A nanobody against a Corynebacterium ABC transporter domain

The surface covered by this nanobody was a patchwork of helices and adjoining loops on an ABC transporter domain-containing protein from Corynebacterium. It offered a stretch of accessible backbone where a helix ran out into a loop, several acidic side chains, and some hydrophobic ground between them.

Target sequence: MLTIDADYGHSAALGHLNRSFDVGRVYGLKGPNGAGKSTLLQTLSGEIAPLNGTVFIDGAAPGSAAAAGSVISVGDPVFLPDLTVGEHFSVLSRRTGVDFTEIHELWALDQAILNSAVSDLSSGQRQRVYLAAQLYQPAKALLIDEPERHLDHTWIDFLAEELRHLAADGRCVVLASHSPAIFDACDEVVEIS

Starting nanobody sequence: QVQLQESGGGLVQAGGSLRLSCTTSGFIRLLSLASWFRQAPGEEREFVGAINWKDGSTDYADSVEGRFTISRDNAKNTFYLQMNSLKTEDTAVYYCARSLLKLEAARSVDKYQVWGQGTQVTVSS

Co-folded model of the target and the binder:
């Protein structure tokens, strides 16, 4: 269970949140641009410290040694330089223990894509590769910032349903999005003002 | 949500046998690794064994190799731990778990997505 009772912001508080995020559920963060949705996600992940208060994942602070591997952030795609897509997955599989074979099929990552350098992919292909790599790591919480970027409507619909499956498989999912289809997949919407 | 329920625990004499069951409810798509762990009072949760649901391959902790067997029944969405030649040292709460890990990573207790509630096994001398 991911819990927050804290002010979030970089130097001045953008907001305060006091709540829990439960396993098995998808939460959408709703609010105007600049309200602090990305800052809140970074605070929940432990990338930045809360200004006042606490964040816990199963009783440990995110970013602490006790919480190692409990939280995965999904934001802008990041890849290891000089690897093919398949090599990137091989490194990730060794580090995490995850079997990516069926995940490649789910995201239509055929052998031609797996043999490609990341620089040879379209932006939509890069996004699919990144989501396939990040969403399935054995974490308790997924903290996701605008995952629909570069996806067409068919892939956005698939992603919306996949977020529900990821939560059902023992994760809590907290996301920021501009997509009505993704918000329709959320169990709860959290207002950020 | 995927849920796991253990059954079949109880009291048994040393040298005896017991079969635990773990039944899965909910939709399973990617959680192909099915595992048993156990925890004695005051100890950390310990790997017992695992089966890869897709190919039936298995791995066992050294302490139970040759005495315990894991099997699965697709029709019942259930996997089993057959425990033979039980010792007092096997006394523990037994947990079933599922993940998307490879069999080679089955011992990584912190990487399991779904756990059962546990069932007590007590082996008396």
């Amino acid at each position: 269970m991911l819990t927050i009772d804290a002010d979030y912001g970089h130097s001045a508080a953008l907001g305060h949140l006091n709540r829990s995020f439960d396993v098995g559920r998808v939460y959408g963060l709703k609010g105007p641009n600049g309200a602090g949705k990305s800052t809140l996600l970074q605070t929940l992940s432990g990338e930045i410290a809360p200004l006042n208060g606490t964040v816990f994942i199963d009783g440990a602070a995110p970013g602490s040694a006790a919480a190692a591997g409990s939280v995965i952030s999904v934001g802008d795609p990041v890849f290891l330089p000089d690897l093919t897509v398949g090599e990137h997955f091989s490194v990730l599989s060794r580090r995490t223990g995850v079997d990516f074979t069926e995940i490649h099929e789910l995201w239509a990552l055929d052998q031609a894509i797996l043999n490609s350098a990341v620089s040879d992919l379209s932006s939509g292909q890069r996004q699919r590769v990144y989501l396939a790599a990040q969403l399935y790591q054995p974490a308790k919480a997924l903290l996701i910032d605008e995952p629909e970027r570069h996806l067409d409507h068919t892939w956005i619909d698939f992603l919306a349903e996949e977020l529900r499956h990821l939560a059902a498989d023992g994760r809590c999912v907290v996301l920021a999005s501009h997509s009505p289809a993704i918000f329709d997949a959320c169990d709860e919407v959290v207002e950020i003002s | 949500q995927v849920q796991l329920q253990e059954s079949g625990g109880g009291l048994v004499q040393a040298g005896g046998s017991l079969r635990l069951s773990c039944t899965t409810s909910g939709f399973i798509r990617l959680l192909s690794l099915a595992s048993w762990f156990r925890q004695a009072p005051g100890e950390e949760r310990e790997f017992v064994g695992a089966i890869n649901w897709k190919d039936g391959s298995t791995d066992y902790a050294d302490s139970v190799e040759g005495r315990f067997t894991i099997s699965r029944d697709n029709a019942k969405n259930t996997f089993y731990l057959q425990m033979n030649s039980l010792k007092t040292e096997d006394t523990a709460v037994y947990y079933c778990a599922r993940s998307l890990l490879k069999l080679e990573a089955a011992r990584s207790v912190d990487k399991y997505q779904v756990w059962g509630q546990g069932t007590q096994v007590t082996v008396s001398s």

Residues are numbered sequentially along each chain, not by an antibody scheme. All structures and effects on binding were computed from predicted models of the interface, and none was measured.

In the starting model, the nanobody's CDR1 set L30 against target E102, L106 and Y136, while its R29 formed a salt bridge with target E162. K54 in CDR2 paired with target E102. CDR3 ran along the target from S93 to D99, held largely by hydrogen bonds involving the backbone. This design was the first running best.

L100I and K111N, both in CDR3, were together computed to be strongly unfavorable. L100 had rested against target V98 while bonding backbone to backbone with D99, and K111 had reached the main chain of target R95 and T96. The variant could not be placed reliably on the target. Branching close to the backbone at 100, or the shorter reach at 111, might have been responsible.

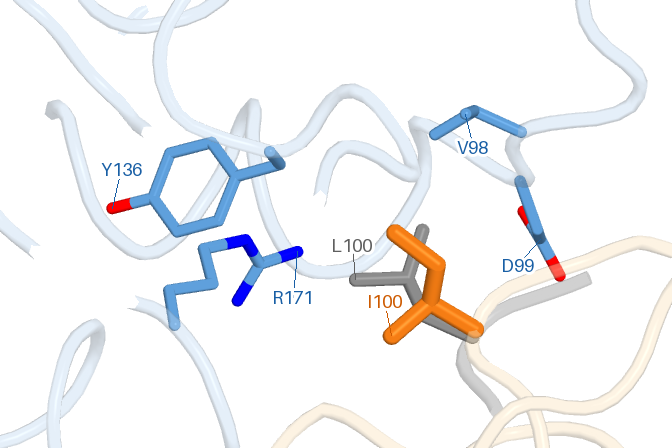
L100I near target V98, D99, Y136 and R171, with the old side chain in gray, the new one in orange and target residues in blue. Here and below, any dashes link polar atoms that lie close in one sampled model; the discussion ignores those that don't recur across predictions.

S32P in CDR1 with K102R in CDR3 was expected to make little difference, and the running best stayed. Proline gave up only a glancing contact with target E102. Arginine preserved the lysine's hydrogen bond to target S93 and its main-chain pairing with G97, and added a bond to the S93 backbone. Either long, basic side chain seemed to suit that spot.

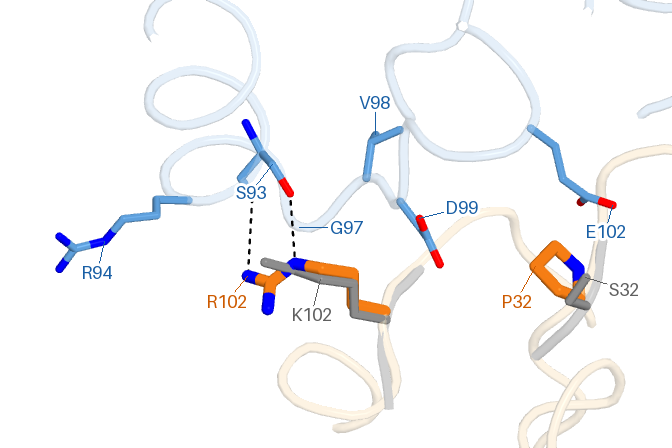
K102R and S32P with target S93, G97, D99 and E102.

The design carrying L31Y in CDR1 and L101F in CDR3 was computed to be far less favorable. The leucines had lain against target D169 and G97, respectively, and no dependable pose emerged for their replacements. Contact with a glycine means lying close to the target's backbone, so there may have been little room for a rigid ring, though either replacement could have caused the loss.

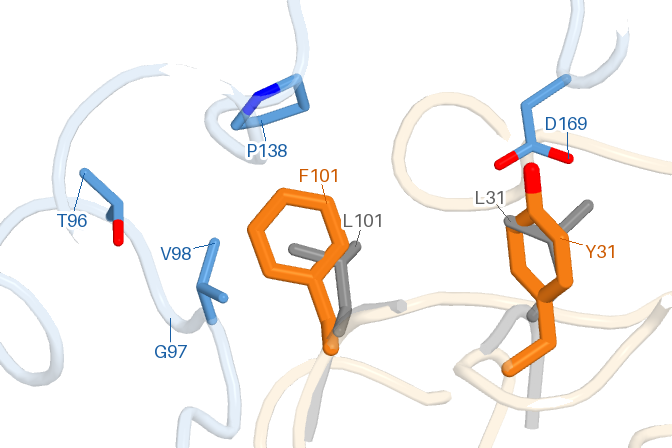
L101F and L31Y with target G97, V98, P138 and D169.

On its own, K54H in CDR2 was expected to hurt badly. The lysine had made a salt bridge with target E102, and with histidine the whole pose became uncertain. Histidine is shorter and mostly uncharged at neutral pH, which suggested that the interface depended on a positive charge able to reach this glutamate.

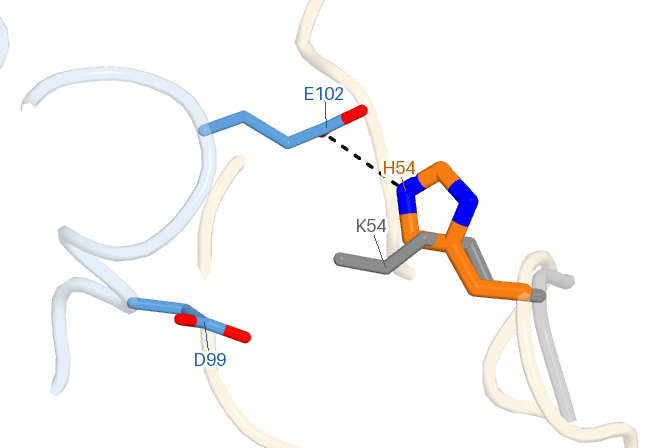
K54H beside target D99 and E102.

V114Y, at the end of CDR3, was computed to be highly unfavorable. The valine had only grazed target D169 and G170, so lost contacts hardly explained the result. The much larger tyrosine may have crowded the target or disturbed CDR3 itself, but there was no trustworthy pose in which to check.

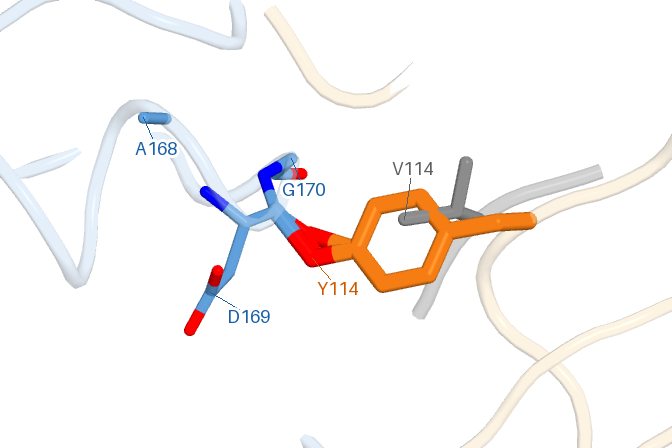
V114Y beside target A168, D169 and G170.

Within CDR1, F27S and L30T were expected to hurt a great deal. F27 had just brushed target D169, whereas L30 had nestled among E102, L106 and Y136. The variant found no convincing placement. Smaller, polar residues plausibly gave up hydrophobic contact at 30 and internal support for the loop at 27, in unknown proportions.

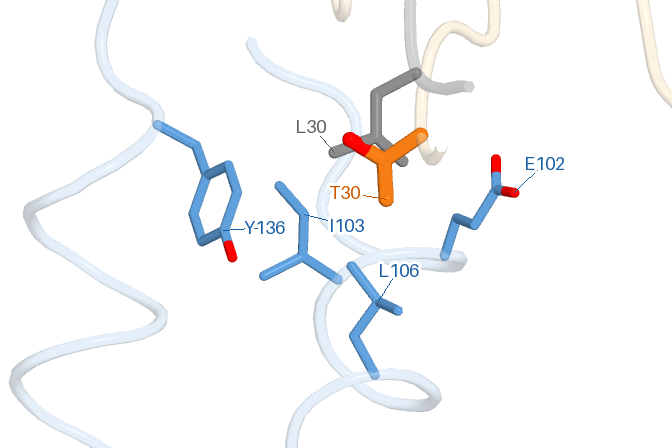
L30T among target E102, I103, L106 and Y136.

Combining R29M in CDR1 with K102R was computed to be very unfavorable. R29 had paired with target E162 and leaned on H165, and K102 had engaged target S93 and G97; the new contacts could not be established. Since K102R had been tolerated alongside S32P, suspicion fell on the missing charge at 29, although R29M was never tried alone.

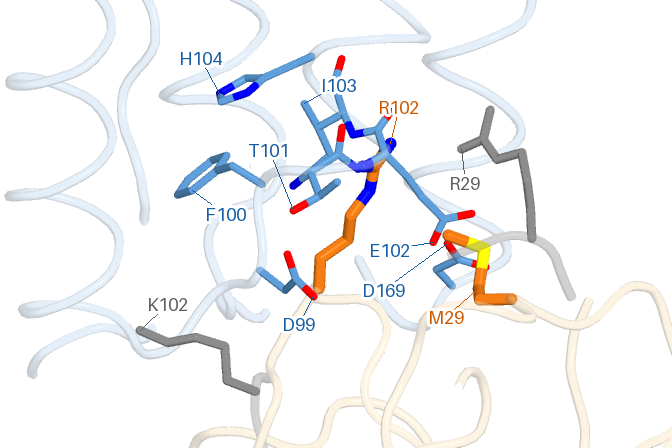
K102R and R29M, with the variant laid onto the earlier design's pose, shown with target D99, E102, H104 and D169.

R29E together with K54N was expected to hurt severely. These replacements removed the nanobody's salt-bridge partners for target E162 and E102, and no reliable complex was predicted. Asparagine has no charge to offer, and glutamate would probably be repelled by E162. The result fitted a need for basic residues opposite these acids without separating the positions.

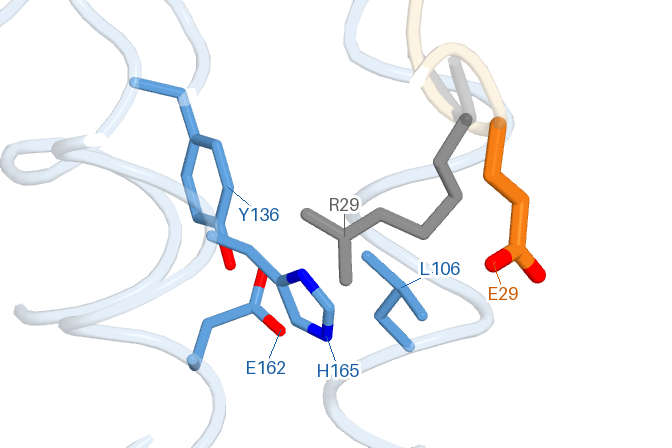
R29E, with the variant laid onto the earlier design's pose, near target L106, Y136, E162 and H165.

The neighboring CDR3 replacements L101M and K102N were computed to be sharply unfavorable. Both original residues had lain against target G97, with K102 also bonding to S93 and touching D99. The variant's position on the target was unresolved. Asparagine may have lacked the reach and charge shared by lysine and arginine, but the methionine could also have contributed.

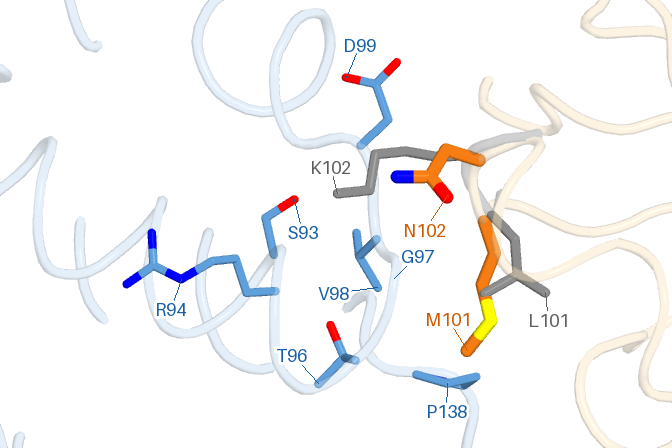
K102N and L101M with target S93, G97, V98 and D99.

L30I in CDR1 with A105N in CDR3 was expected to hurt. Isoleucine still touched target Y136 but lost E102 and L106, while asparagine met target G97 as alanine had. Elsewhere, nanobody R29 gained contacts with target L106 and H165, S32 bonded to target E102, and K111 released the backbone of target R95. Leucine's shape appeared to fit the hydrophobic patch better, though this design did not isolate it.

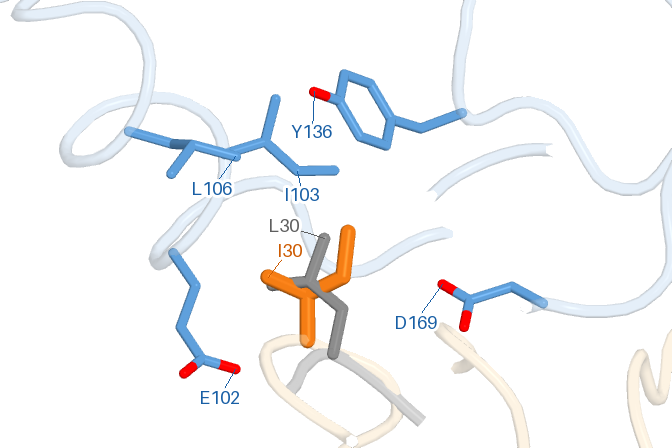
L30I among target E102, I103, L106 and Y136.

S32N in CDR1 and S108R in CDR3 were computed to be favorable, and this design became the running best. Asparagine turned a marginal contact with target E102 into a hydrogen bond. S108 had made no lasting contact, but arginine reached the backbone of target R94 and R95, while nanobody K111 gave up its bonds to R95 and T96. Carbonyls exposed at a helix end are natural partners for arginine. Both replacements added contacts, so neither could take sole credit.

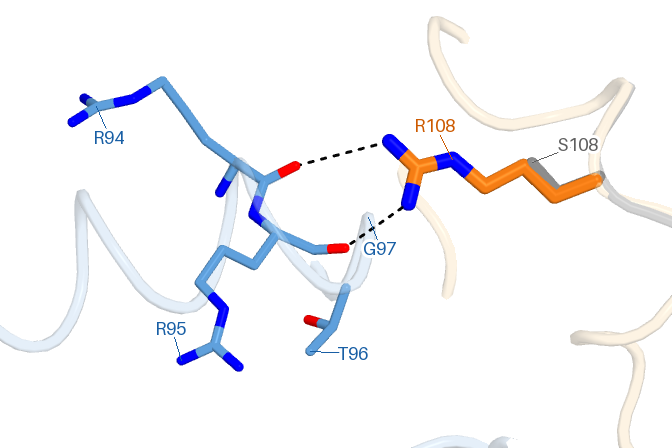
S108R beside target R94, R95, T96 and G97.

On that background, K102S with R108Q was expected to hurt, and neither was kept. Serine retained the main-chain bond with target G97 but lost the bond to S93 and the contact with D99. Glutamine at 108 no longer held the target, and nanobody K111 returned to the backbone of target R95 and T96. That apparently did not make up for losing the long, basic side chains.

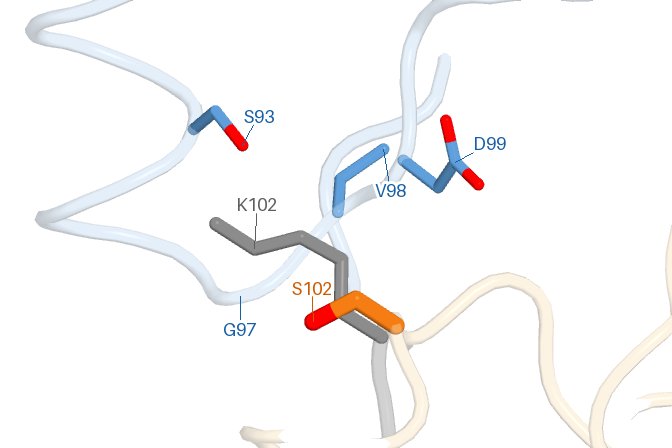
K102S with target S93, G97, V98 and D99.

The single CDR3 replacement L100N was expected to help and was carried forward. In the running best, leucine had touched target V98 and Y136. Asparagine kept the V98 contact and the main-chain pairing with D99, and formed a hydrogen bond to the Y136 backbone. Nanobody Q113 also gained a bond to the backbone of target D169. An amide of roughly leucine's shape seemed to satisfy a polar group that leucine could not.

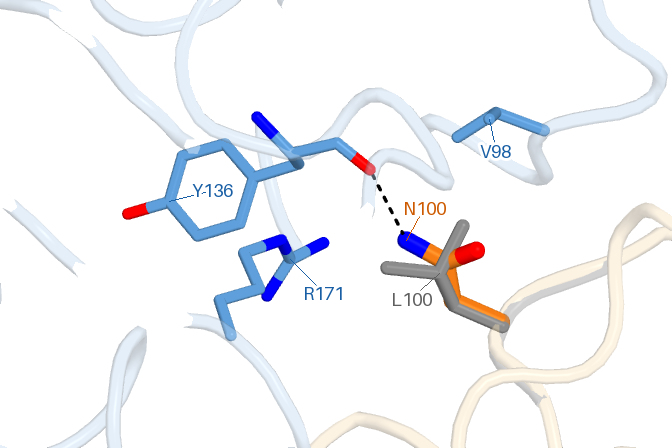
L100N with target V98, Y136 and R171.

W53M in CDR2 with Q113L in CDR3 was computed to be favorable, giving a new running best. Position 113 traded its bond to the target D169 backbone for broad contact with P138, A139, K140, G170 and R171, and nanobody V114 settled against D169. Neither residue at 53 touched the target consistently. The leucine's fit between the target loops was the visible explanation, but an indirect effect of W53M remained possible.

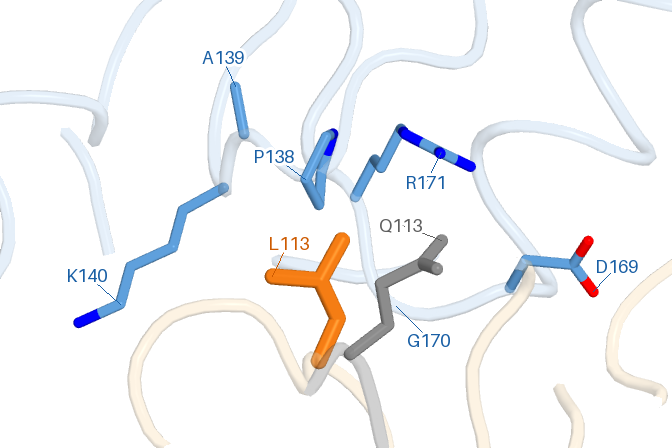
Q113L among target P138, A139, K140, G170 and R171.

N100Y and L101N in CDR3 were computed to be unfavorable, leaving the running best unchanged. Tyrosine kept the main-chain bond with target D99, lay against Y136 and D169, and bonded to D169 and R171, but lost the V98 contact and the bond to the Y136 backbone. Asparagine at 101 still touched target G97. The new bonds may not have repaid those losses, or a polar residue at 101 may have carried its own cost.

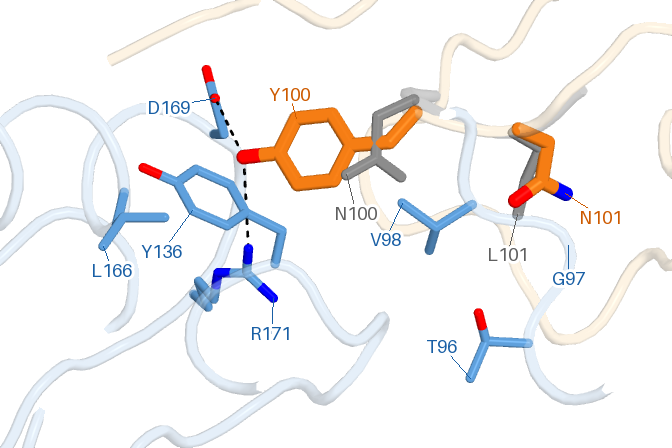
N100Y and L101N with target G97, V98, Y136, D169 and R171.

The best design overall carried S32N, W53M, L100N, S108R and Q113L. It was computed to be far more favorable than the start, and its interface was predicted with confidence.

Final nanobody sequence: QVQLQESGGGLVQAGGSLRLSCTTSGFIRLLNLASWFRQAPGEEREFVGAINMKDGSTDYADSVEGRFTISRDNAKNTFYLQMNSLKTEDTAVYYCARSNLKLEAARRVDKYLVWGQGTQVTVSS

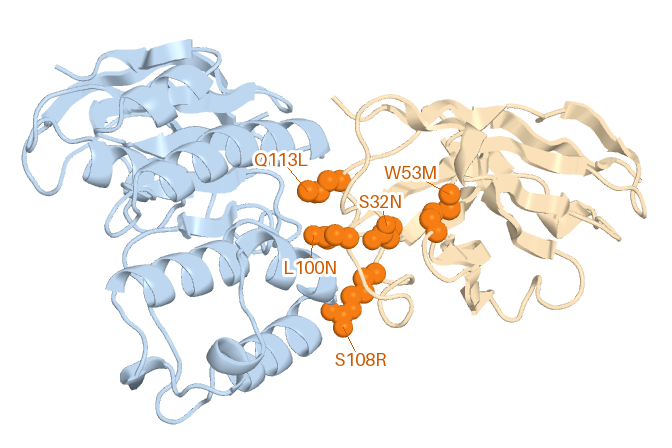
The whole final complex, with the target in pale blue, the nanobody in pale orange and the side chains that differ from the start as orange spheres.

Against this target, the predictions favored long, basic side chains opposite the helical glutamates: nanobody K54 for target E102, the clearest case, and R29 for target E162. They favored leucine at nanobody position 30 on the patch formed by target I103, L106 and Y136, with asparagine at 32 bonding to E102. In CDR3, the preferred arrangement paired the backbone with target G97 and D99, used lysine or arginine at 102 and arginine at 108 to reach the helix end, placed a small amide at 100 for the target Y136 backbone, and set leucine at 113 between the target loops bearing P138 and G170.

The predictions argued against histidine at nanobody position 54 and tyrosine at 114. Less certainly, because the evidence came from paired replacements, they also argued against removing the charge at 29, 102 or 108, putting beta-branched residues at 30 or 100, and introducing aromatic rings at 31, 100 or 101.